# Side-chain substitutions in a minibinder against a PKD domain-containing protein

The starting design is a 68-residue minibinder that lays a helix and the edge of a β-sheet against a PKD domain-containing protein from Microbacteriaceae.

Target sequence, possibly a single domain: MRGLHANVLAAGGTSIRTGELFGITAEVRFTPVAYLFDYGDGSAPLSTSTPGATWAALGLDEFDATPTSHVYESSGTYAVTLLVDYAAEYRIGGSGLWTPIPGTLAIPSDPVSIVVADSAATALVDRDCAANPRGPGC

Starting binder sequence: QAIRRVVIVVEAEGATRRITFRADDGRTQTYTVRSKSARARRNRERFAAMAILLAKALYPDVEFEEEQ

Predicted starting complex, target first:
């Protein structure tokens, strides 16, 4: 239905990777610090510090507005992408002390298709499906 | 025996950025990142800077020289 919100949310969180150069090993910790939601319909992307949450986690009805939701004005298929900015820290030898690496690293998601129809029962929201597999369009 | 000098070679080919570390003992090691968008190009440059910073942190007594 027109005026209904498609709820898009990011999965994931802090992760640790191990790197090595010429026999010396370091750990790198990536922490998400910003999210850019591109809803694929020409609207301005949403820049936010929240990954979003399911309607249920927010205590909302399905299709209600959420901090990361979007209203599509026309039916169609839209490619949604997410860009996550990570802060990075490293440590050597497992000392427990992390050293910040200046700057951020933006990692784009693969595009996800959202099908917007004239009825609420046919809307597809990929990130909401991952967190709420019984939600609309799953 | 101990590595005293490392040459850094950064190469860009289309959507790919490669960073090669060449040690004076003959060892080389290459890291690759692939990006497909204009925003991702800035991230390739940041990735290179982060990789170089980490290399210098791992080898604080080694002289690093960047090659174009």
């Amino acid at each position: 239905m027109r005026g209904l919100h498609a709820n898009v949310l990011a999965a994931g969180g802090t992760s640790i990777r191990t790197g090595e150069l010429f026999g010396i090993t370091a750990e790198v910790r990536f922490t998400p610090v910003a999210y850019l939601f591109d809803y694929g319909d020409g609207s301005a992307p949403l820049s936010t510090s929240t990954p979003g949450a399911t309607w249920a986690a927010l205590g909302l009805d399905e299709f209600d507005a959420t901090p990361t939701s979007h209203v599509y004005e026309s039916s169609g298929t839209y490619a949604v992408t997410l860009l996550v900015d990570y802060a990075a820290e490293y440590r050597i030898g497992g000392s427990g002390l992390w050293t910040p690496i200046p700057g951020t690293l933006a990692i784009p998601s693969d595009p996800v298709s959202i099908v917007v129809a004239d009825s609420a029962a046919t809307a597809l929201v990929d990130r909401d499906c991952a967190a709420n597999p019984r939600g609309p369009g799953c | 025996q101990a590595i005293r000098r490392v040459v850094i070679v950064v190469e860009a080919e289309g959507a790919t950025r490669r960073i090669t570390f060449r040690a004076d003992d003959g060892r080389t090691q290459t890291y690759t990142v692939r990006s497909k968008s204009a925003r991702a190009r800035r991230n390739r440059e940041r990735f290179a800077a982060m990789a170089i910073l980490l290399a210098k942190a791992l080898y604080p007594d080694v002289e690093f020289e960047e090659e174009q």

On the binder's sheet side, I3, F21, A23, R27 and Q29 gather around target F22, while Q29 and Y31 hydrogen-bond to the target backbone. The binder's helix runs from R39, against target L83, to L58, against target I24, A26 and I92. Every structure and binding outcome described here is computed, and none comes from experiment.

Each trial makes a substitution in the parent sequence, the best design up to that point. Residues belong to the binder unless identified as the target's.

## Trial 1: R27I

R27I moves predicted binding downward. The arginine, on strand 3, rests against target F22, whereas the variant cannot be placed reliably on the target. A short, branched side chain may be a poor replacement for a long, flexible one here.

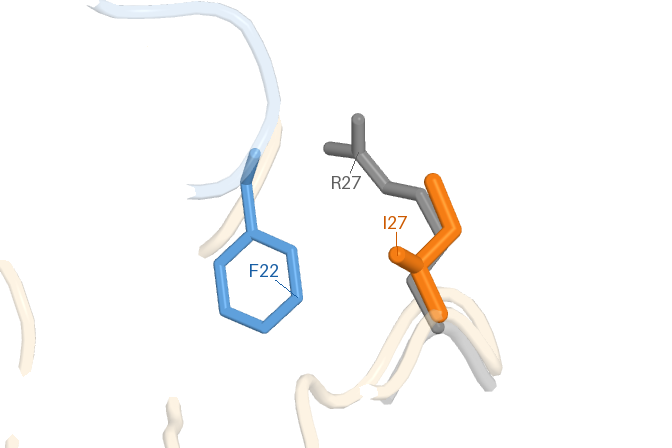
R27I beside target F22, overlaid on the parent pose, with the old side chain gray, the new one orange and the target blue. Each close-up shows one of several predicted models, with close polar atoms joined by dashes; the text follows the consensus of the predictions, so the two can differ.

## Trial 2: R27Q

Against the parent sequence, R27Q ties on predicted affinity. Glutamine keeps the contact with target F22, suggesting that a flexible polar side chain suffices without a charge. The parent retains R27.

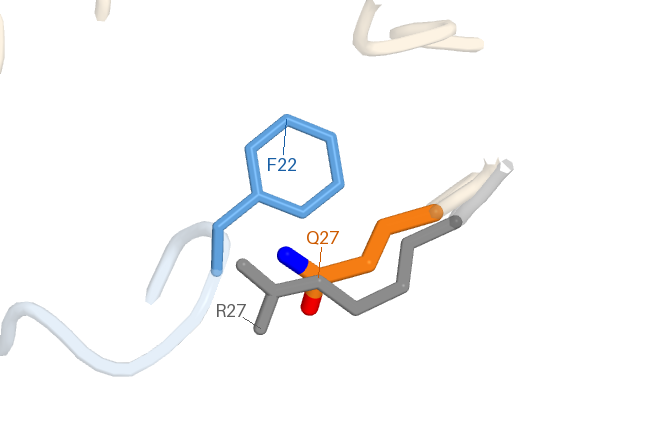
R27Q beside target F22.

## Trial 3: R46T

Of the parent sequence and the R46T variant, the better predicted binder is the parent. R46, on the helix, only grazes target T104, yet threonine leaves the binding mode uncertain. So marginal a contact does not explain the loss.

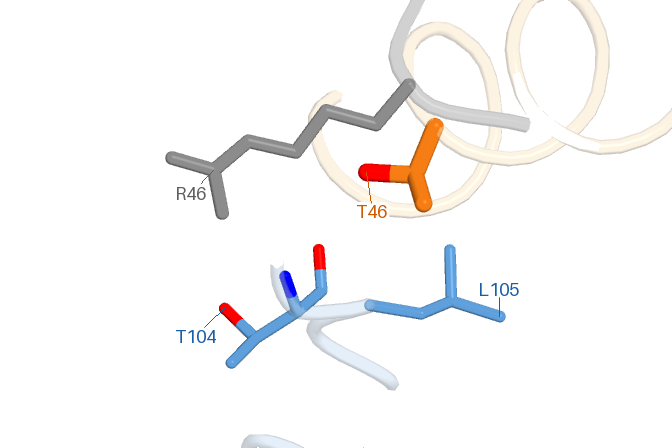
R46T overlaid on the parent pose, with target T104 and L105.

## Trial 4: M50F

M50F leaves predicted binding essentially level. The helix methionine lies against target I101 and L105; phenylalanine keeps the former and exchanges the latter for target F30 and A88. This hydrophobic patch appears to accept either residue, and M50 stays.

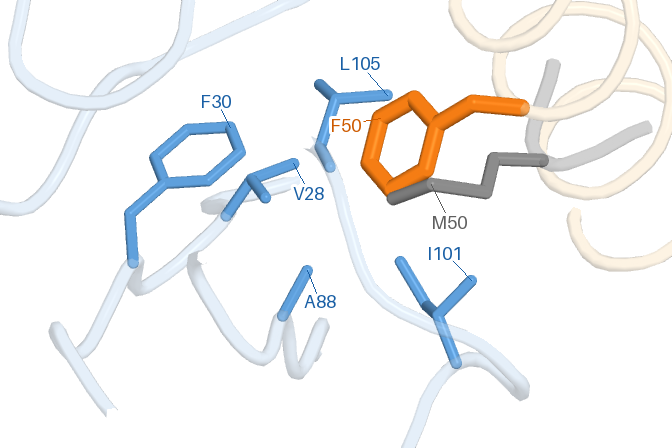
M50F among target V28, F30, A88, I101 and L105.

## Trial 5: Y31K

Y31K matches the parent sequence on modelled affinity and is not adopted. Lysine preserves this strand 3 position's hydrogen bond to the backbone of target E20 and adds a salt bridge to its side chain. The binder moves, however, and Q29 loses its own bond to that backbone, so gains and losses may cancel.

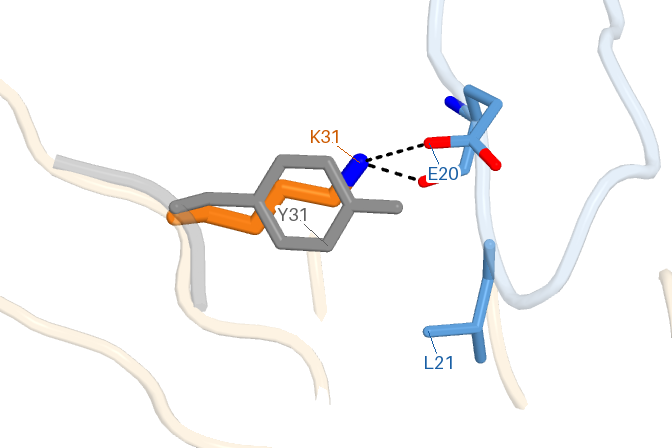
Y31K with target E20 and L21, the parent overlaid on the new pose.

## Trial 6: R39Y

Between the parent sequence and R39Y, the better predicted binder is the variant. Tyrosine keeps arginine's contact with target L83 and also reaches target L36, while nearby S37 meets target P108. An aromatic ring plausibly suits these nonpolar side chains better than a charged group does. R39Y is carried forward.

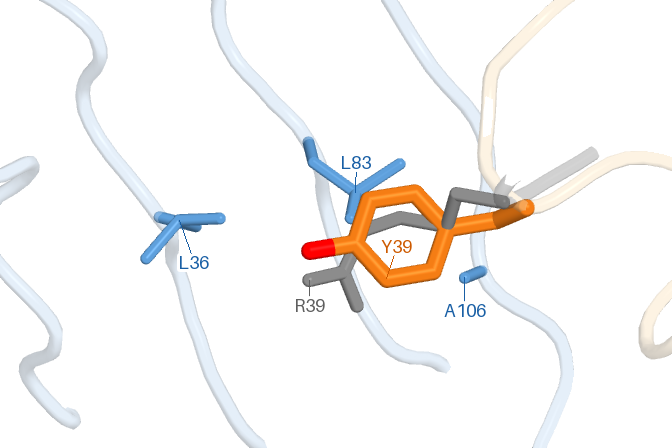
R39Y with target L36, L83 and A106.

## Trial 7: Y59R

With Y59R, predicted binding falls. The tyrosine, in the loop after the helix, hydrogen-bonds to the backbone of target L21 and F22 and lies against target L21 and I24. Arginine retains only target I24, and Q29 loses its bond to the target E20 backbone. The rigid ring probably provides packing while holding its hydroxyl in place.

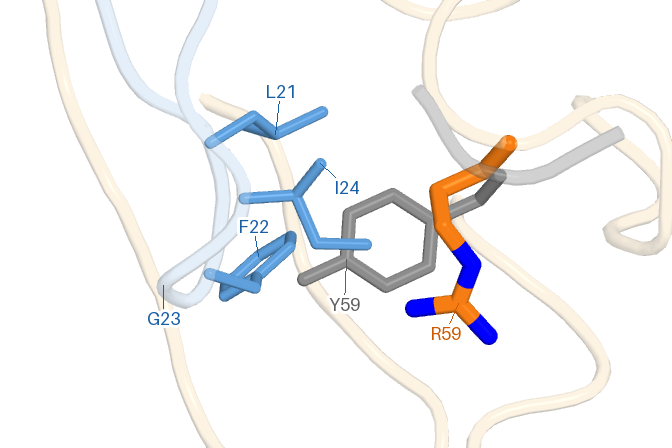
Y59R with target L21, F22, G23 and I24.

## Trial 8: L58A

Against the parent sequence, L58A wins on predicted affinity by a wide margin. Leucine, at the end of the helix, touches target I24, A26 and I92, whereas alanine touches only target I24. The binder resettles: Y31 gains a hydrogen bond to the target E20 side chain, and Y39 reaches target P108 and S109. In exchange, F21 leaves target F22, S37 leaves target P108, and Q29 releases the target E20 backbone.

Removing bulk at one end of the helix seems to allow a better fit along its length. L58A joins R39Y in the parent sequence.

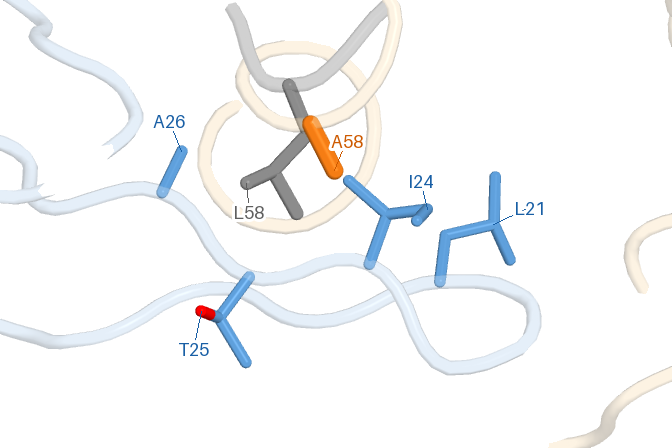
L58A with target L21, I24, T25 and A26, the parent overlaid on the new pose.

## Trial 9: Y39R

Of the parent sequence and the reversion Y39R, the parent is by far the better predicted binder. Y39 now lies against target T81 and the target stretch from P108 to P111, where arginine finds no stable contact. R42 gains a salt bridge to target D110, but N43 and F47 both lose target P108. The ring appears to anchor this end of the helix.

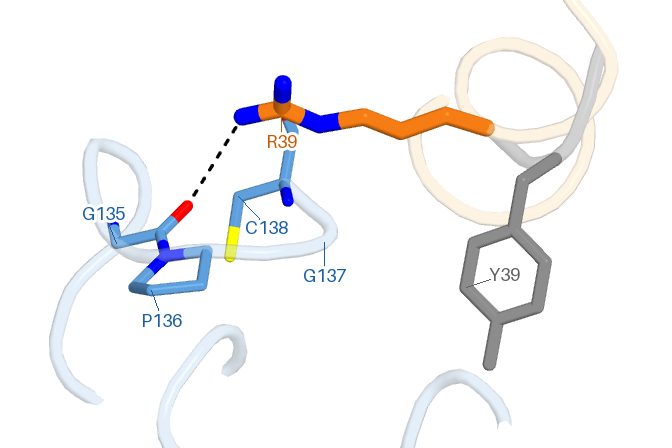
Y39R with target G135 to C138, the parent overlaid on the new pose.

## Trial 10: A57L

A57L lowers predicted binding. Leucine keeps alanine's contact with target Y90 and adds target I92, but the binder shifts. Y31 loses the target E20 side chain and Y39 loses target S109 and P111, while F21 and Q29 recover the contacts given up in trial 8. Bulk near the end of the helix seems partly to undo that repositioning.

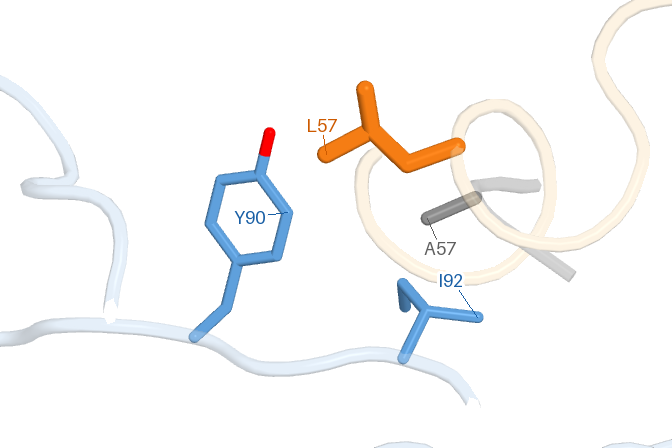
A57L with target Y90 and I92, the parent overlaid on the new pose.

## Trial 11: R46W

R46W loses heavily to the parent sequence on computed affinity. In the current pose, arginine lies along target L83, A106 and P108. Tryptophan instead meets target F30 and I107, and the binder moves, taking Y39 off target P108 and S109. The large indole probably gains its own contacts at the expense of the helix's placement.

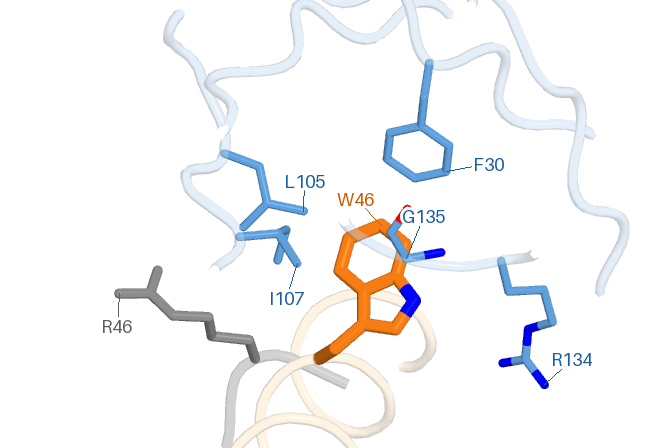
R46W with target F30, L105, I107, R134 and G135, the parent overlaid on the new pose.

## Trial 12: A58W

Between the parent sequence and A58W, the parent is expected to bind far better. Where alanine meets only target I24, tryptophan also spreads over target G19, E20, L21, A26 and I92. The binder is displaced, and Y31 and Y39 suffer the same losses as in trial 10. Since alanine outperforms both leucine and tryptophan, small size appears to matter more here than local contact.

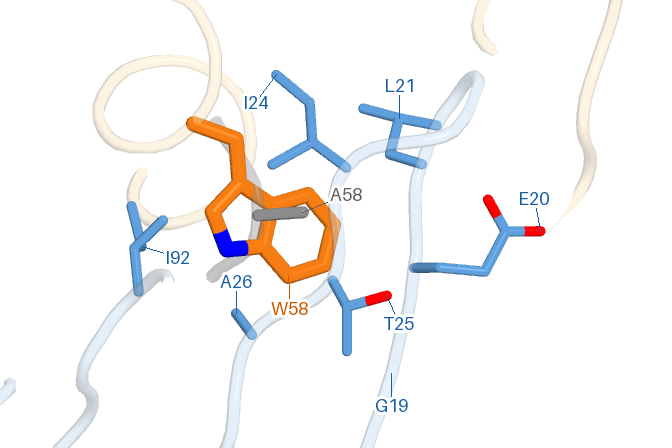
A58W among target G19, E20, L21, I24, T25, A26 and I92.

## Trial 13: A23I

A23I sends predicted binding sharply downward. Both side chains touch target F22 from strand 2, but with isoleucine the binder shifts, again parting Y31 from the target E20 side chain and Y39 from target S109 and P111. Alanine may leave room that the target's ring needs.

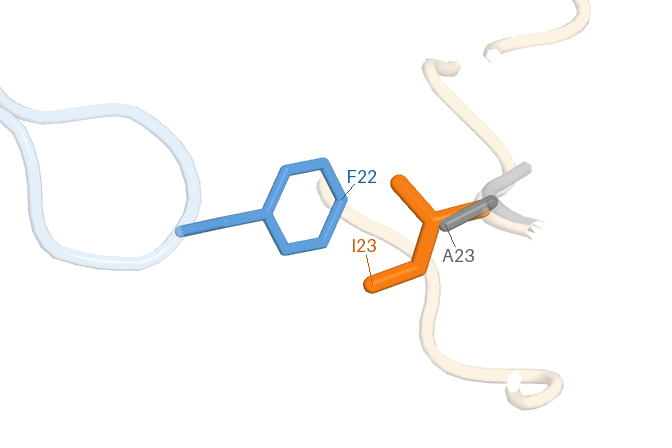
A23I beside target F22, the parent overlaid on the new pose.

## Trial 14: R27F

Against the parent sequence, R27F loses substantially on predicted affinity. Phenylalanine only brushes target F22, on which arginine rests, and the binder moves with the same losses at Y31 and Y39. Together with the isoleucine and glutamine variants, this suggests a preference for flexible polar side chains, despite the aromatic neighbor.

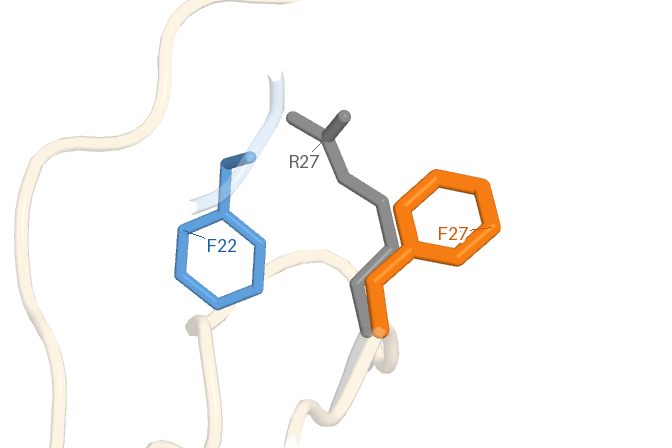
R27F beside target F22, the parent overlaid on the new pose.

## Trial 15: F64R

Of the parent sequence and F64R, the parent is much the stronger binder in the predictions. F64, on strand 4, contacts target L21, and no dependable pose emerges with arginine. A charge may disrupt this hydrophobic contact or the binder's own packing, although neither can be confirmed.

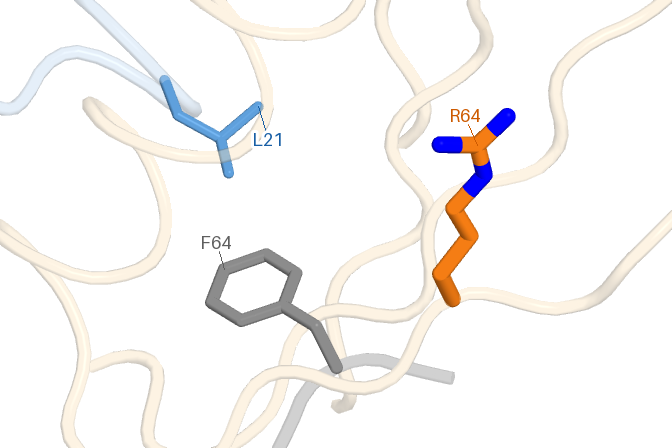
F64R overlaid on the parent pose, with target L21.

## Trial 16: Y39G

With Y39G, predicted binding drops steeply. Glycine holds none of tyrosine's contacts with target T81 and P108 to P111. New contacts from M50 to target F30 and from Y59 to the target F22 backbone do not compensate. As with arginine, loss of the ring is the likely cause, and glycine may also destabilize the helix.

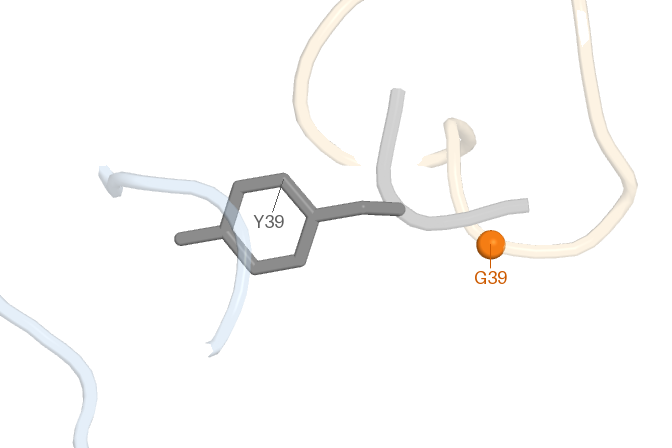
Y39G, the parent overlaid on the new pose, with no target residue near enough to draw.

## Trial 17: N43D

N43D loses to the parent sequence on modelled affinity. The helix asparagine sits against target P108, whereas aspartate only skims target A106, I107 and P108. The binder shifts, with the familiar losses at Y31 and Y39. A carboxylate is probably harder to bury against this nonpolar strand than a neutral amide.

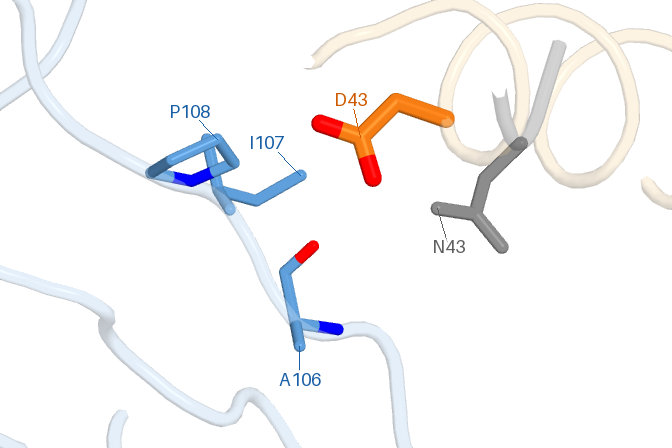
N43D with target A106, I107 and P108, the parent overlaid on the new pose.

## The final design and the target's preferences

The best design carries R39Y and L58A. Its interface is modelled with confidence, and it is predicted to bind far better than the starting design.

Final binder sequence: QAIRRVVIVVEAEGATRRITFRADDGRTQTYTVRSKSAYARRNRERFAAMAILLAKAAYPDVEFEEEQ

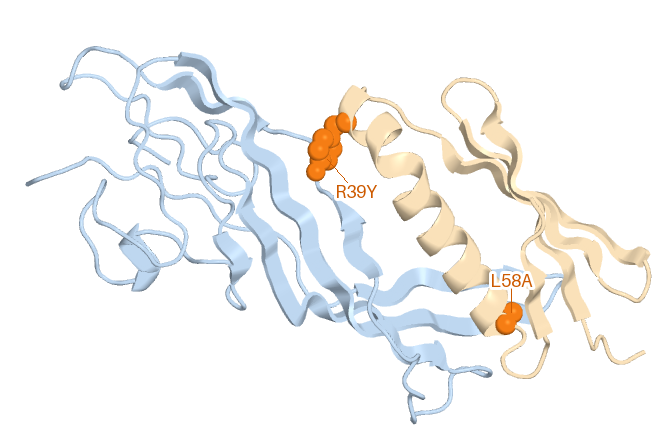
The final complex, with the target pale blue, the binder pale orange and the substituted side chains Y39 and A58 as orange spheres.

Along the helix, the predictions favor tyrosine at position 39, against target P108 to P111, and small residues at 57 and 58, near target Y90 and I24. Between these ends, they prefer asparagine to aspartate at 43, and arginine to threonine or tryptophan at 46. M50, L53 and L54 cover a hydrophobic surface that includes target V28, F30, I101 and L105, and phenylalanine is tolerated at 50 in the starting design.

Around target E20, L21 and F22, they favor a small residue at 23, a flexible polar one at 27, tyrosine at 59 and phenylalanine at 64, with positions 29 and 31 supplying hydrogen bonds. They disfavor arginine at 39, 59 and 64, and added bulk at 23, 57 and 58, where a larger side chain can keep or extend its own contacts while displacing the rest of the interface.